# Mutations in a minibinder designed against cystathionine gamma-synthase

The starting design is a 70-residue minibinder, modelled with a helix lying across a hydrophobic patch of cystathionine gamma-synthase and a strand paired with one of the target's strands.

Target: MLICKKTCVDNTFATAWNQRPLQLGADLVMISTSKYIGGHSDLIGGALVTGNPALAEKLDFLKTAVGAIASPFDAYLALRGMKTLDLRMARQCENAKKVAEFLENHPKVLQVCYPGLASHPDHEICLRQMKTGGAVVSIRLVGGIEDTKRFIARLHYFVLAESLGGIESMVNHSATMSHHSMSKEQREAIGIYDTTLRLSIGAEDVQDLIEELNNALS

Starting design: ETVTISADEDDDDVRLRIDDDDDDDRARLLLRFLQLIEETGEDWVFVFQFDGRFKSVRIRAENASRIRIR

Folding the sequences together gives this model.
Amino acid sequence: MLICKKTCVDNTFATAWNQRPLQLGADLVMISTSKYIGGHSDLIGGALVTGNPALAEKLDFLKTAVGAIASPFDAYLALRGMKTLDLRMARQCENAKKVAEFLENHPKVLQVCYPGLASHPDHEICLRQMKTGGAVVSIRLVGGIEDTKRFIARLHYFVLAESLGGIESMVNHSATMSHHSMSKEQREAIGIYDTTLRLSIGAEDVQDLIEELNNALS
Amino acid sequence: ETVTISADEDDDDVRLRIDDDDDDDRARLLLRFLQLIEETGEDWVFVFQFDGRFKSVRIRAENASRIRIR
């Protein structure tokens, strides 16, 4: 009998609506409640989830020893957010698929990374394990960093933010925001370019999102 | 606060970076996970998304205390 290594899955981007890692054999699931679960950029929190009683006991001990507890208000907001999670995820993931398809065919876009696209290298895994490709679309634009900053400046539905998972669309420019302390060479080594953008697709009318992206790219 | 995952065992400042950078809740969860690895003494595989790609990294129990979250 072979002994398999234990697996922890960060399910923040997918949520339990989109992927069920414990049912797929994972030992531990990590999820931030401040993203899709909360859905409104108004809470901080997270959960480690396991079906193994021994792991649960060790996690409870570690929680007590370091005094890590969630505030009652953040717990309330997370429970409130979960009541609409299915509706929000379904809409946002549907919007993301359509946005990704539009961007994949746009001449100003060099690359689209969205697992829901047949062209994506992880598409087969996505089809096996997830209901959809999720609601985050990563892209790489033609041109340089100044063209990218100009594109961002022309967005109104997409707000500039380092977060993801809200009902309003968001854009993160990794080179100037989340990863600015790395050198250009270090960023490129992990696949982040000066024109790389992360789009968190919200619940707006998808036609409005596509029209805005098209206008901003022109 | 920014959270980024990348595994690097080449120096004293080993860092994990994940593609979500706006708060410390994922950093706290990851720190608790690293503490669990230390307590169990077992190696784990951590599966996550980074920049639209699915990634996995092996975290050895002996390295858990050296990992920094950025």

The binder's helix presents Leu29, Phe33 and Leu36, and its paired strand adds Trp44 and Phe46. An aspartate-rich binder loop meets target Lys35, while the turn at binder Gly52 reaches target His120. All structures and outcomes here are computed predictions, and none has been measured in an assay.

## Step 1: Arg32 to Gln, Asp43 to Met

Binder Arg32, on the helix, rests against target Leu48, while loop residue Asp43 grazes target Lys5 and Lys6. With Gln and Met substituted, predicted affinity is lower than that of the start, which remains the working design.

Gln32 adds contacts with target Thr64 and Ala65, and Met43 forms a backbone hydrogen bond to Lys6. Losses elsewhere, including binder Leu36 against target Leu59, may outweigh these gains.

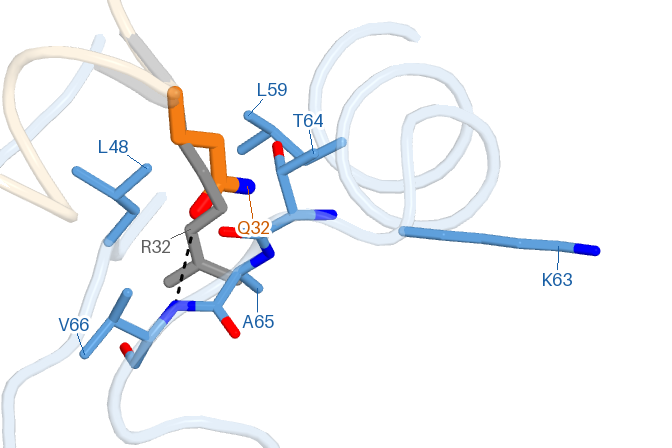
Arg32 to Gln, with the old side chain gray, the new one orange, and target residues including Leu48, Thr64 and Ala65 blue. Here and below, any dashes link polar atoms that lie close in one sampled model; some don't hold up in repeat predictions, and the text doesn't count them.

## Step 2: Thr4 to Glu, Phe33 to Trp

Binder Thr4 has no lasting partner, whereas helix residue Phe33 touches target Cys8 and Leu28. The predicted effect of the two mutations is to weaken binding, and neither is kept.

Glu4 stays free and Trp33 meets the same partners. Its larger ring may disturb the fit, since several contacts elsewhere disappear, but an effect of Glu4 cannot be excluded.

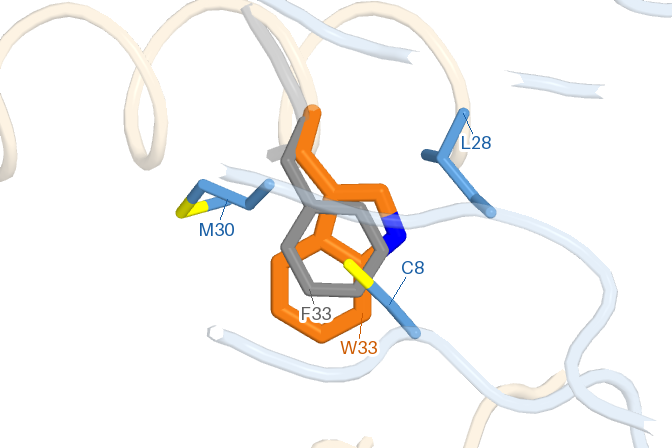
Phe33 to Trp beside target Cys8, Leu28 and Met30.

## Step 3: Asp22 to Glu, Val45 to Thr

Binder Asp22 forms a salt bridge with target Lys35. Binder Val45 touches target Lys5 and pairs through its backbone with Lys6 and Cys8. Set against the working design, the variant is indistinguishable in predicted binding and is not adopted.

Glu22 loses the bridge and approaches the like charge of target Glu162. Thr45 preserves the strand pairing, which probably matters more.

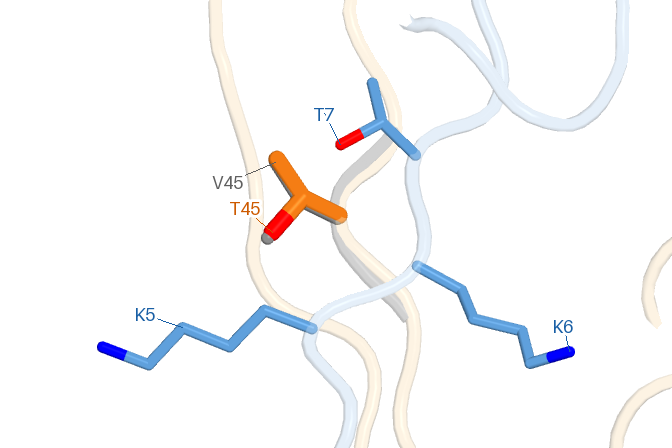
Val45 to Thr beside target Lys5, Lys6 and Thr7.

## Step 4: Asp21 to Ser, Phe50 to Ser

In the binder, loop residue Asp21 contacts target Glu162 and Ser178, and strand residue Phe50 contacts target Ile190 and Ile192. The double serine variant has similar predicted affinity, so the working design stands.

Ser21 only brushes Glu162 and Ser50 has no stable partner, suggesting that neither original side chain is essential.

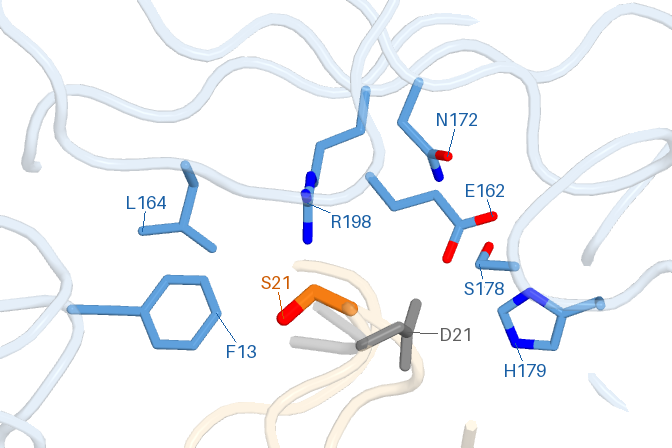
Asp21 to Ser near target Glu162, Ser178 and Arg198.

## Step 5: Phe50 to Leu, Gly52 to Thr

Binder Phe50 lies on the two target isoleucines, and Gly52 makes a backbone hydrogen bond to target His120. These mutations leave predicted binding as it is and are not retained.

Leu50 disengages, while Thr52 adds hydrogen bonds to target Ser138 and the Cys113 backbone. Binder Asp51 loses its own bond to Ser138, so gains and losses may cancel.

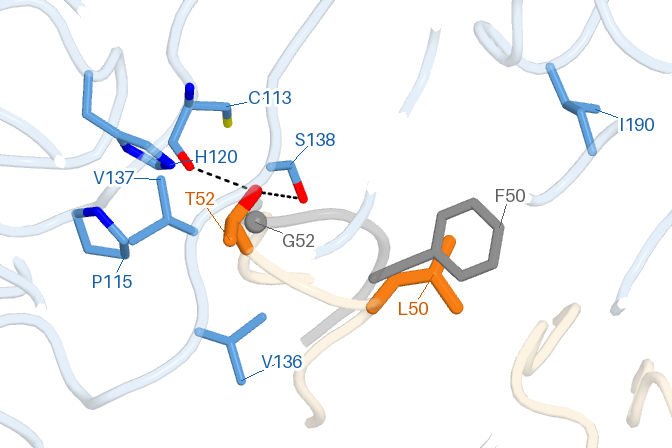
Gly52 to Thr and Phe50 to Leu with target Cys113, Val136, Ser138 and Ile190.

## Step 6: Gly52 to Asn, Phe54 to Leu

Binder Gly52 offers only its backbone bond, while Phe54, on the following strand, contacts target Pro115, Asp122 and Met130. Compared with the working design, the variant is superior in predicted binding, and both mutations are carried forward.

Asn52 keeps the His120 bond and adds hydrogen bonds to the backbones of target Cys113 and Val136. Leu54 retains a backbone bond to Asp122 and meets target Ile125. The amide plausibly ties two target segments together, although Leu54 may share the credit.

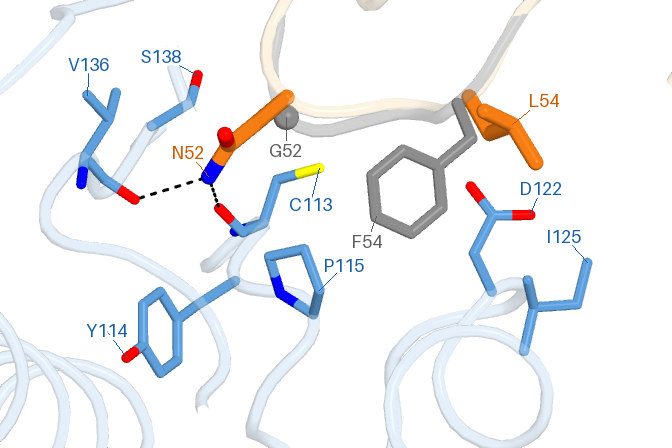
Gly52 to Asn and Phe54 to Leu with target Cys113, Asp122, Ile125 and Val136.

## Step 7: Leu36 to Phe, Trp44 to Leu

Binder Leu36 sits against the target helix from Leu55 to Leu62. Binder Trp44 spans target Lys6, Thr7, Cys8, Asp27, Leu28 and Leu55. Predicted affinity is far lower for this variant, which is discarded.

Phe36 keeps the same partners, but Leu44 reaches only Lys6. Loss of the broad indole surface is the likeliest cause, though crowding by Phe36 may contribute.

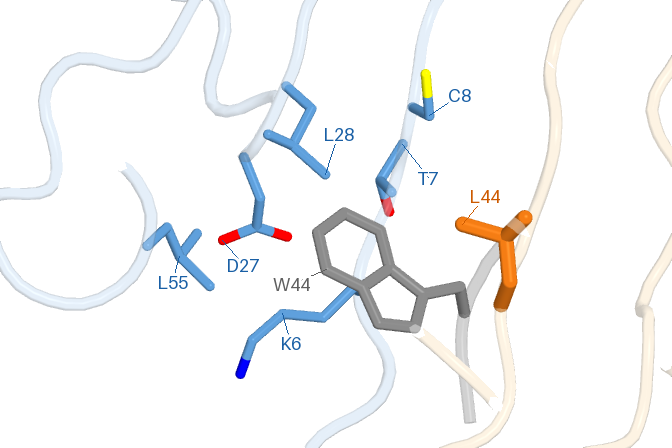
Trp44 to Leu among target Lys6, Cys8, Leu28 and Leu55.

## Step 8: Asp19 to Glu, Leu29 to Val

Binder loop residue Asp19 touches target Phe13, and helix residue Leu29 covers target Met30, Gly46, Ala47 and Leu48. Together the mutations are predicted to weaken binding and are dropped.

Glu19 makes only glancing contacts, and Val29 no longer reaches Ala47. Valine, shorter and less suited to a helix, may fill this patch poorly. The acidic loop also loses polar contacts, so either mutation could be responsible.

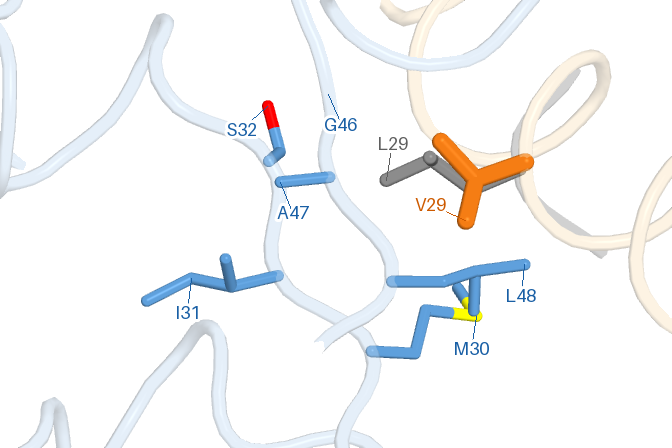
Leu29 to Val over target Met30, Gly46, Ala47 and Leu48.

## Step 9: Leu29 to Gln, Asn52 to Phe

Binder Leu29 occupies the hydrophobic patch, and Asn52 bonds to the target backbone at Cys113 and Val136. Against the working design, the variant's predicted binding is far inferior, and it is rejected.

The binder cannot be placed reliably, so its new contacts are unknown. Burying a polar amide at position 29 and replacing one with a bulky ring at 52 could each be costly.

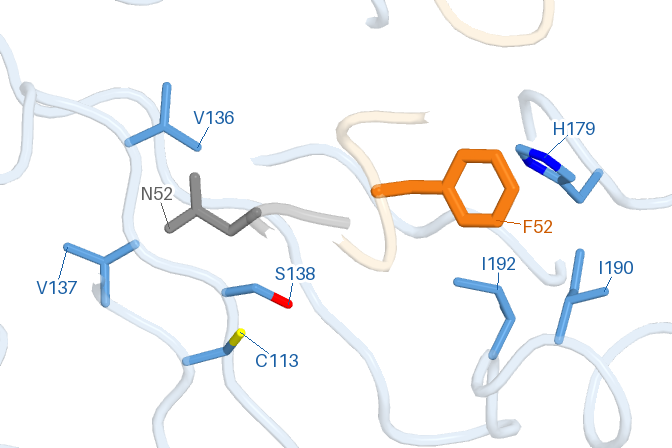
Asn52 to Phe, laid onto the earlier design's pose, near target Cys113, Val136 and Ser138.

## Step 10: Asp25 to Tyr, Val45 to Phe

Binder Asp25, early in the helix, hydrogen-bonds to target Ser32, Ser34 and the Gly45 backbone, while Val45 lies beside target Lys5. The doubly aromatic variant shows similar computed affinity and is not kept.

Tyr25 trades those bonds for packing along target Ile44 to Gly46, and Phe45 adds target Thr7 with strand pairing intact. The added surface may offset the lost bonds.

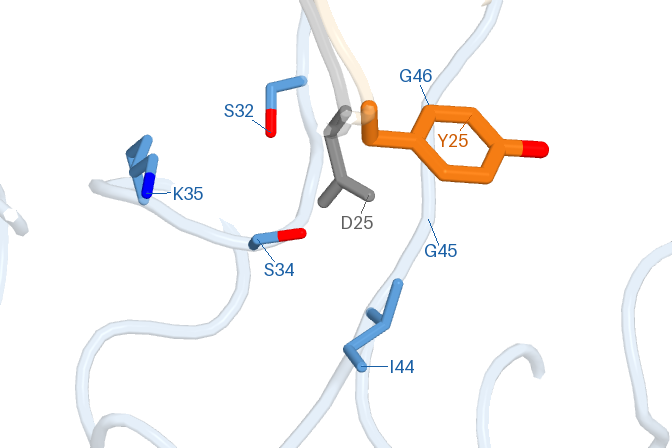
Asp25 to Tyr near target Ser32, Ser34, Ile44 and Gly45.

## Step 11: Asp23 to Glu, Phe46 to Arg

Binder loop residue Asp23 engages target Ser34, Lys35 and Ile44, and strand residue Phe46 covers target Cys8, Asp10 and Met30. The mutations greatly weaken predicted binding and are discarded.

The binder shifts position. Glu23 keeps a salt bridge to Lys35, while Arg46 gains one to Asp10 but leaves Cys8 and Met30. A charge pair probably cannot replace aromatic packing here, although the two mutations are not separated.

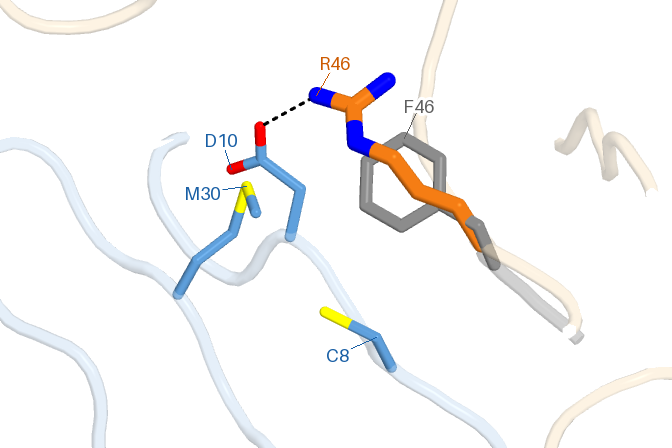
Phe46 to Arg beside target Cys8, Asp10 and Met30.

## Step 12: Asp19 to Trp, Val47 to His

Binder Asp19 contacts target Phe13. Binder Val47 touches target Val9 and pairs with the backbones of Cys8 and Asp10. Beside the working design, this variant is inferior in modelled binding and is set aside.

Trp19 moves to target His179, and His47 keeps the pairing while adding target Thr7. Binder Asp23 and Asp25 lose hydrogen bonds to target serines, which suggests a disturbance around the acidic loop.

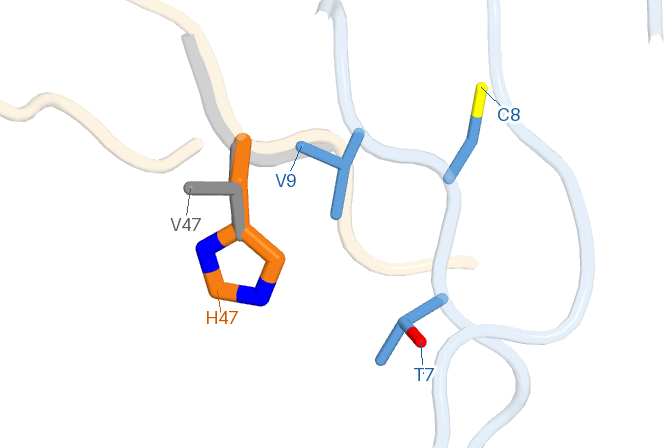
Val47 to His beside target Thr7, Cys8 and Val9.

## Step 13: Val47 to Phe, Gln49 to Leu

On the binder's paired strand, Val47 meets target Val9 and Gln49 meets target Phe13. With Phe and Leu in their places, predicted affinity is similar, leaving the working design unchanged.

Both contacts and the backbone pairing persist, and Phe47 adds target Thr7. Extra hydrophobic bulk appears to offer little here.

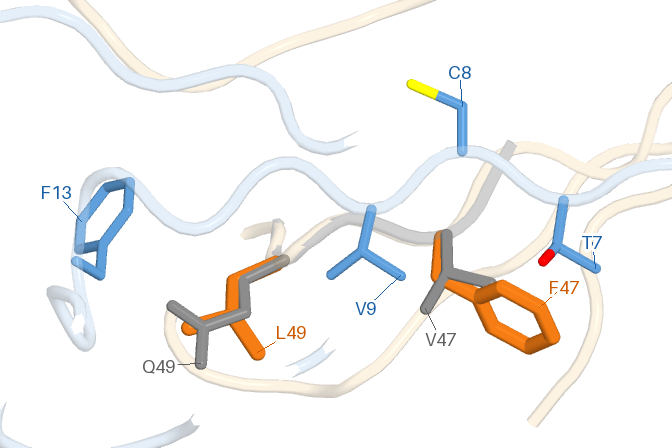
Val47 to Phe and Gln49 to Leu with target Thr7, Val9 and Phe13.

## Step 14: Arg26 to Trp, Arg70 to His

Binder helix residue Arg26 forms a salt bridge with target Asp10, while the terminal Arg70 has no consistent target contact. The expected effect of mutating both is weaker binding, and neither change is retained.

Trp26 hydrogen-bonds to Asp10 and touches target Met30, and His70 remains free. The lost charge pair, with rearranged contacts in the acidic loop, is the likely explanation.

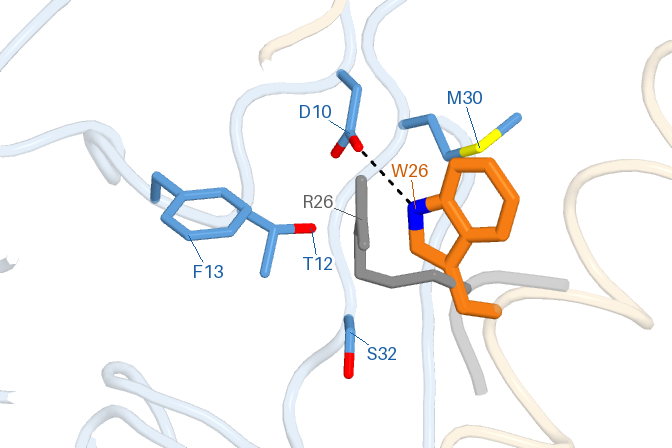
Arg26 to Trp near target Asp10, Thr12 and Met30.

## Step 15: Asp25 to Ser, Val45 to Arg

Binder Asp25 bonds to target Ser32, Ser34 and Gly45, and Val45 flanks target Lys5. In predicted binding, the variant is superior to the working design and replaces it.

Ser25 keeps only the Ser32 bond, and Arg45 only the backbone pairing. The contacts do not explain the gain. Reducing the binder's large negative charge is one possibility.

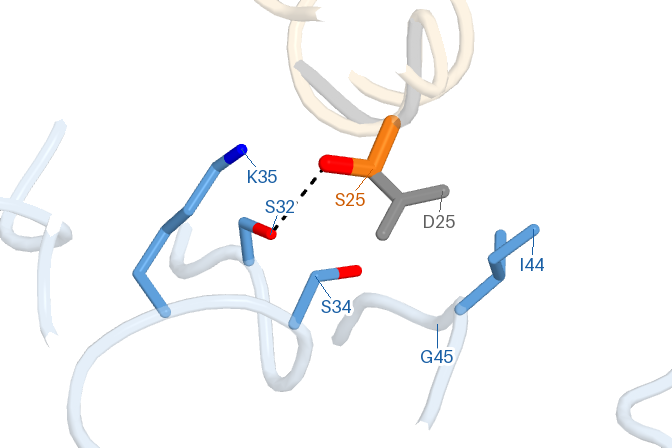
Asp25 to Ser near target Ser32, Ser34 and Gly45.

## Step 16: Leu30 to Met, Asn52 to Ala

Binder helix residue Leu30 touches target Met30, and Asn52 links the target backbone at Cys113 and Val136. This variant has lower predicted affinity than the working design and is dropped.

The new methionine keeps its predecessor's contact. Ala52 retains the backbone bond to target His120 but cannot make the amide's hydrogen bonds, the probable source of the loss.

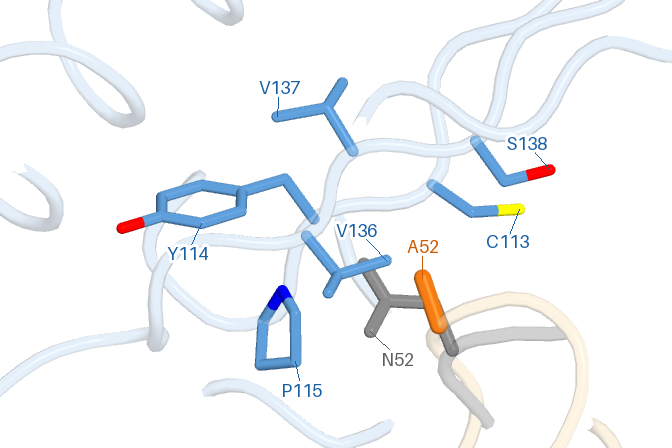
Asn52 to Ala near target Cys113, Pro115 and Val136.

## Step 17: Arg45 to Val, Asn52 to Gly

Both mutations restore starting residues. Binder Arg45 pairs with target Lys6 and Cys8, and Asn52 bonds to target Cys113, His120 and Val136. The reversions are predicted to weaken binding, so Arg45 and Asn52 stay.

Val45 regains target Lys5, while Gly52 holds only His120. This again points to the amide, without ruling out a contribution from Arg45.

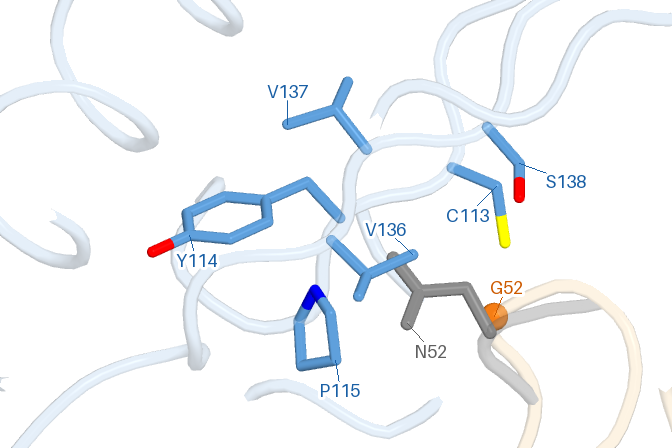
Asn52 to Gly near target Cys113, Val136 and Ser138.

## The final design

The best design overall comes from step 15 and is predicted to bind better than the start, with a confidently modelled interface. It carries Asp25 to Ser, Val45 to Arg, Gly52 to Asn and Phe54 to Leu.

Final design: ETVTISADEDDDDVRLRIDDDDDDSRARLLLRFLQLIEETGEDWRFVFQFDNRLKSVRIRAENASRIRIR

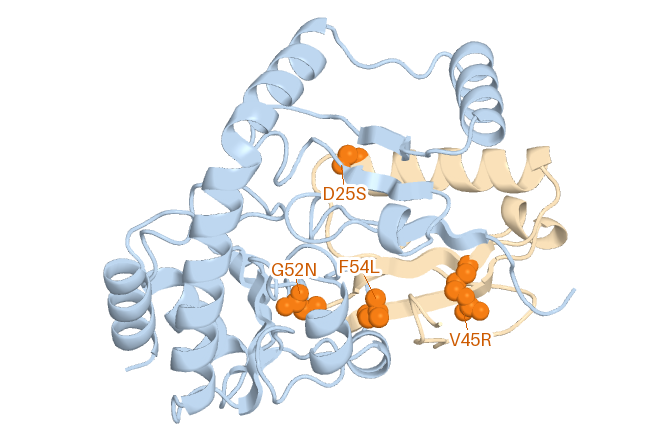
The final complex, with the target pale blue, the binder pale orange, and side chains that differ from the start as orange spheres.

## What this target wants from a binder

Because the mutations come in pairs, preferences at single positions are inferences. The predictions favor a hydrophobic core of binder Leu29, Phe33, Leu36, Trp44 and Phe46, facing target Cys8, Leu28, Met30 and the Leu55 helix. Around it, they favor a positive side chain at binder position 26 opposite target Asp10, and an amide at 52 that reaches the backbones of both target Cys113 and Val136, accompanied by Leu54.

Binder positions 45 and 47 work mainly through backbone pairing and accept varied side chains, with Arg45 favored alongside a small, neutral Ser25. Binder Asp21 and Phe50 appear replaceable.

The predictions argue against shrinking Trp44, placing a shorter or polar residue at 29, charging 46, enlarging 19 or 33, and giving up Arg26 or Asn52. They favor keeping the hydrophobic core intact and placing well-matched polar groups at its edges.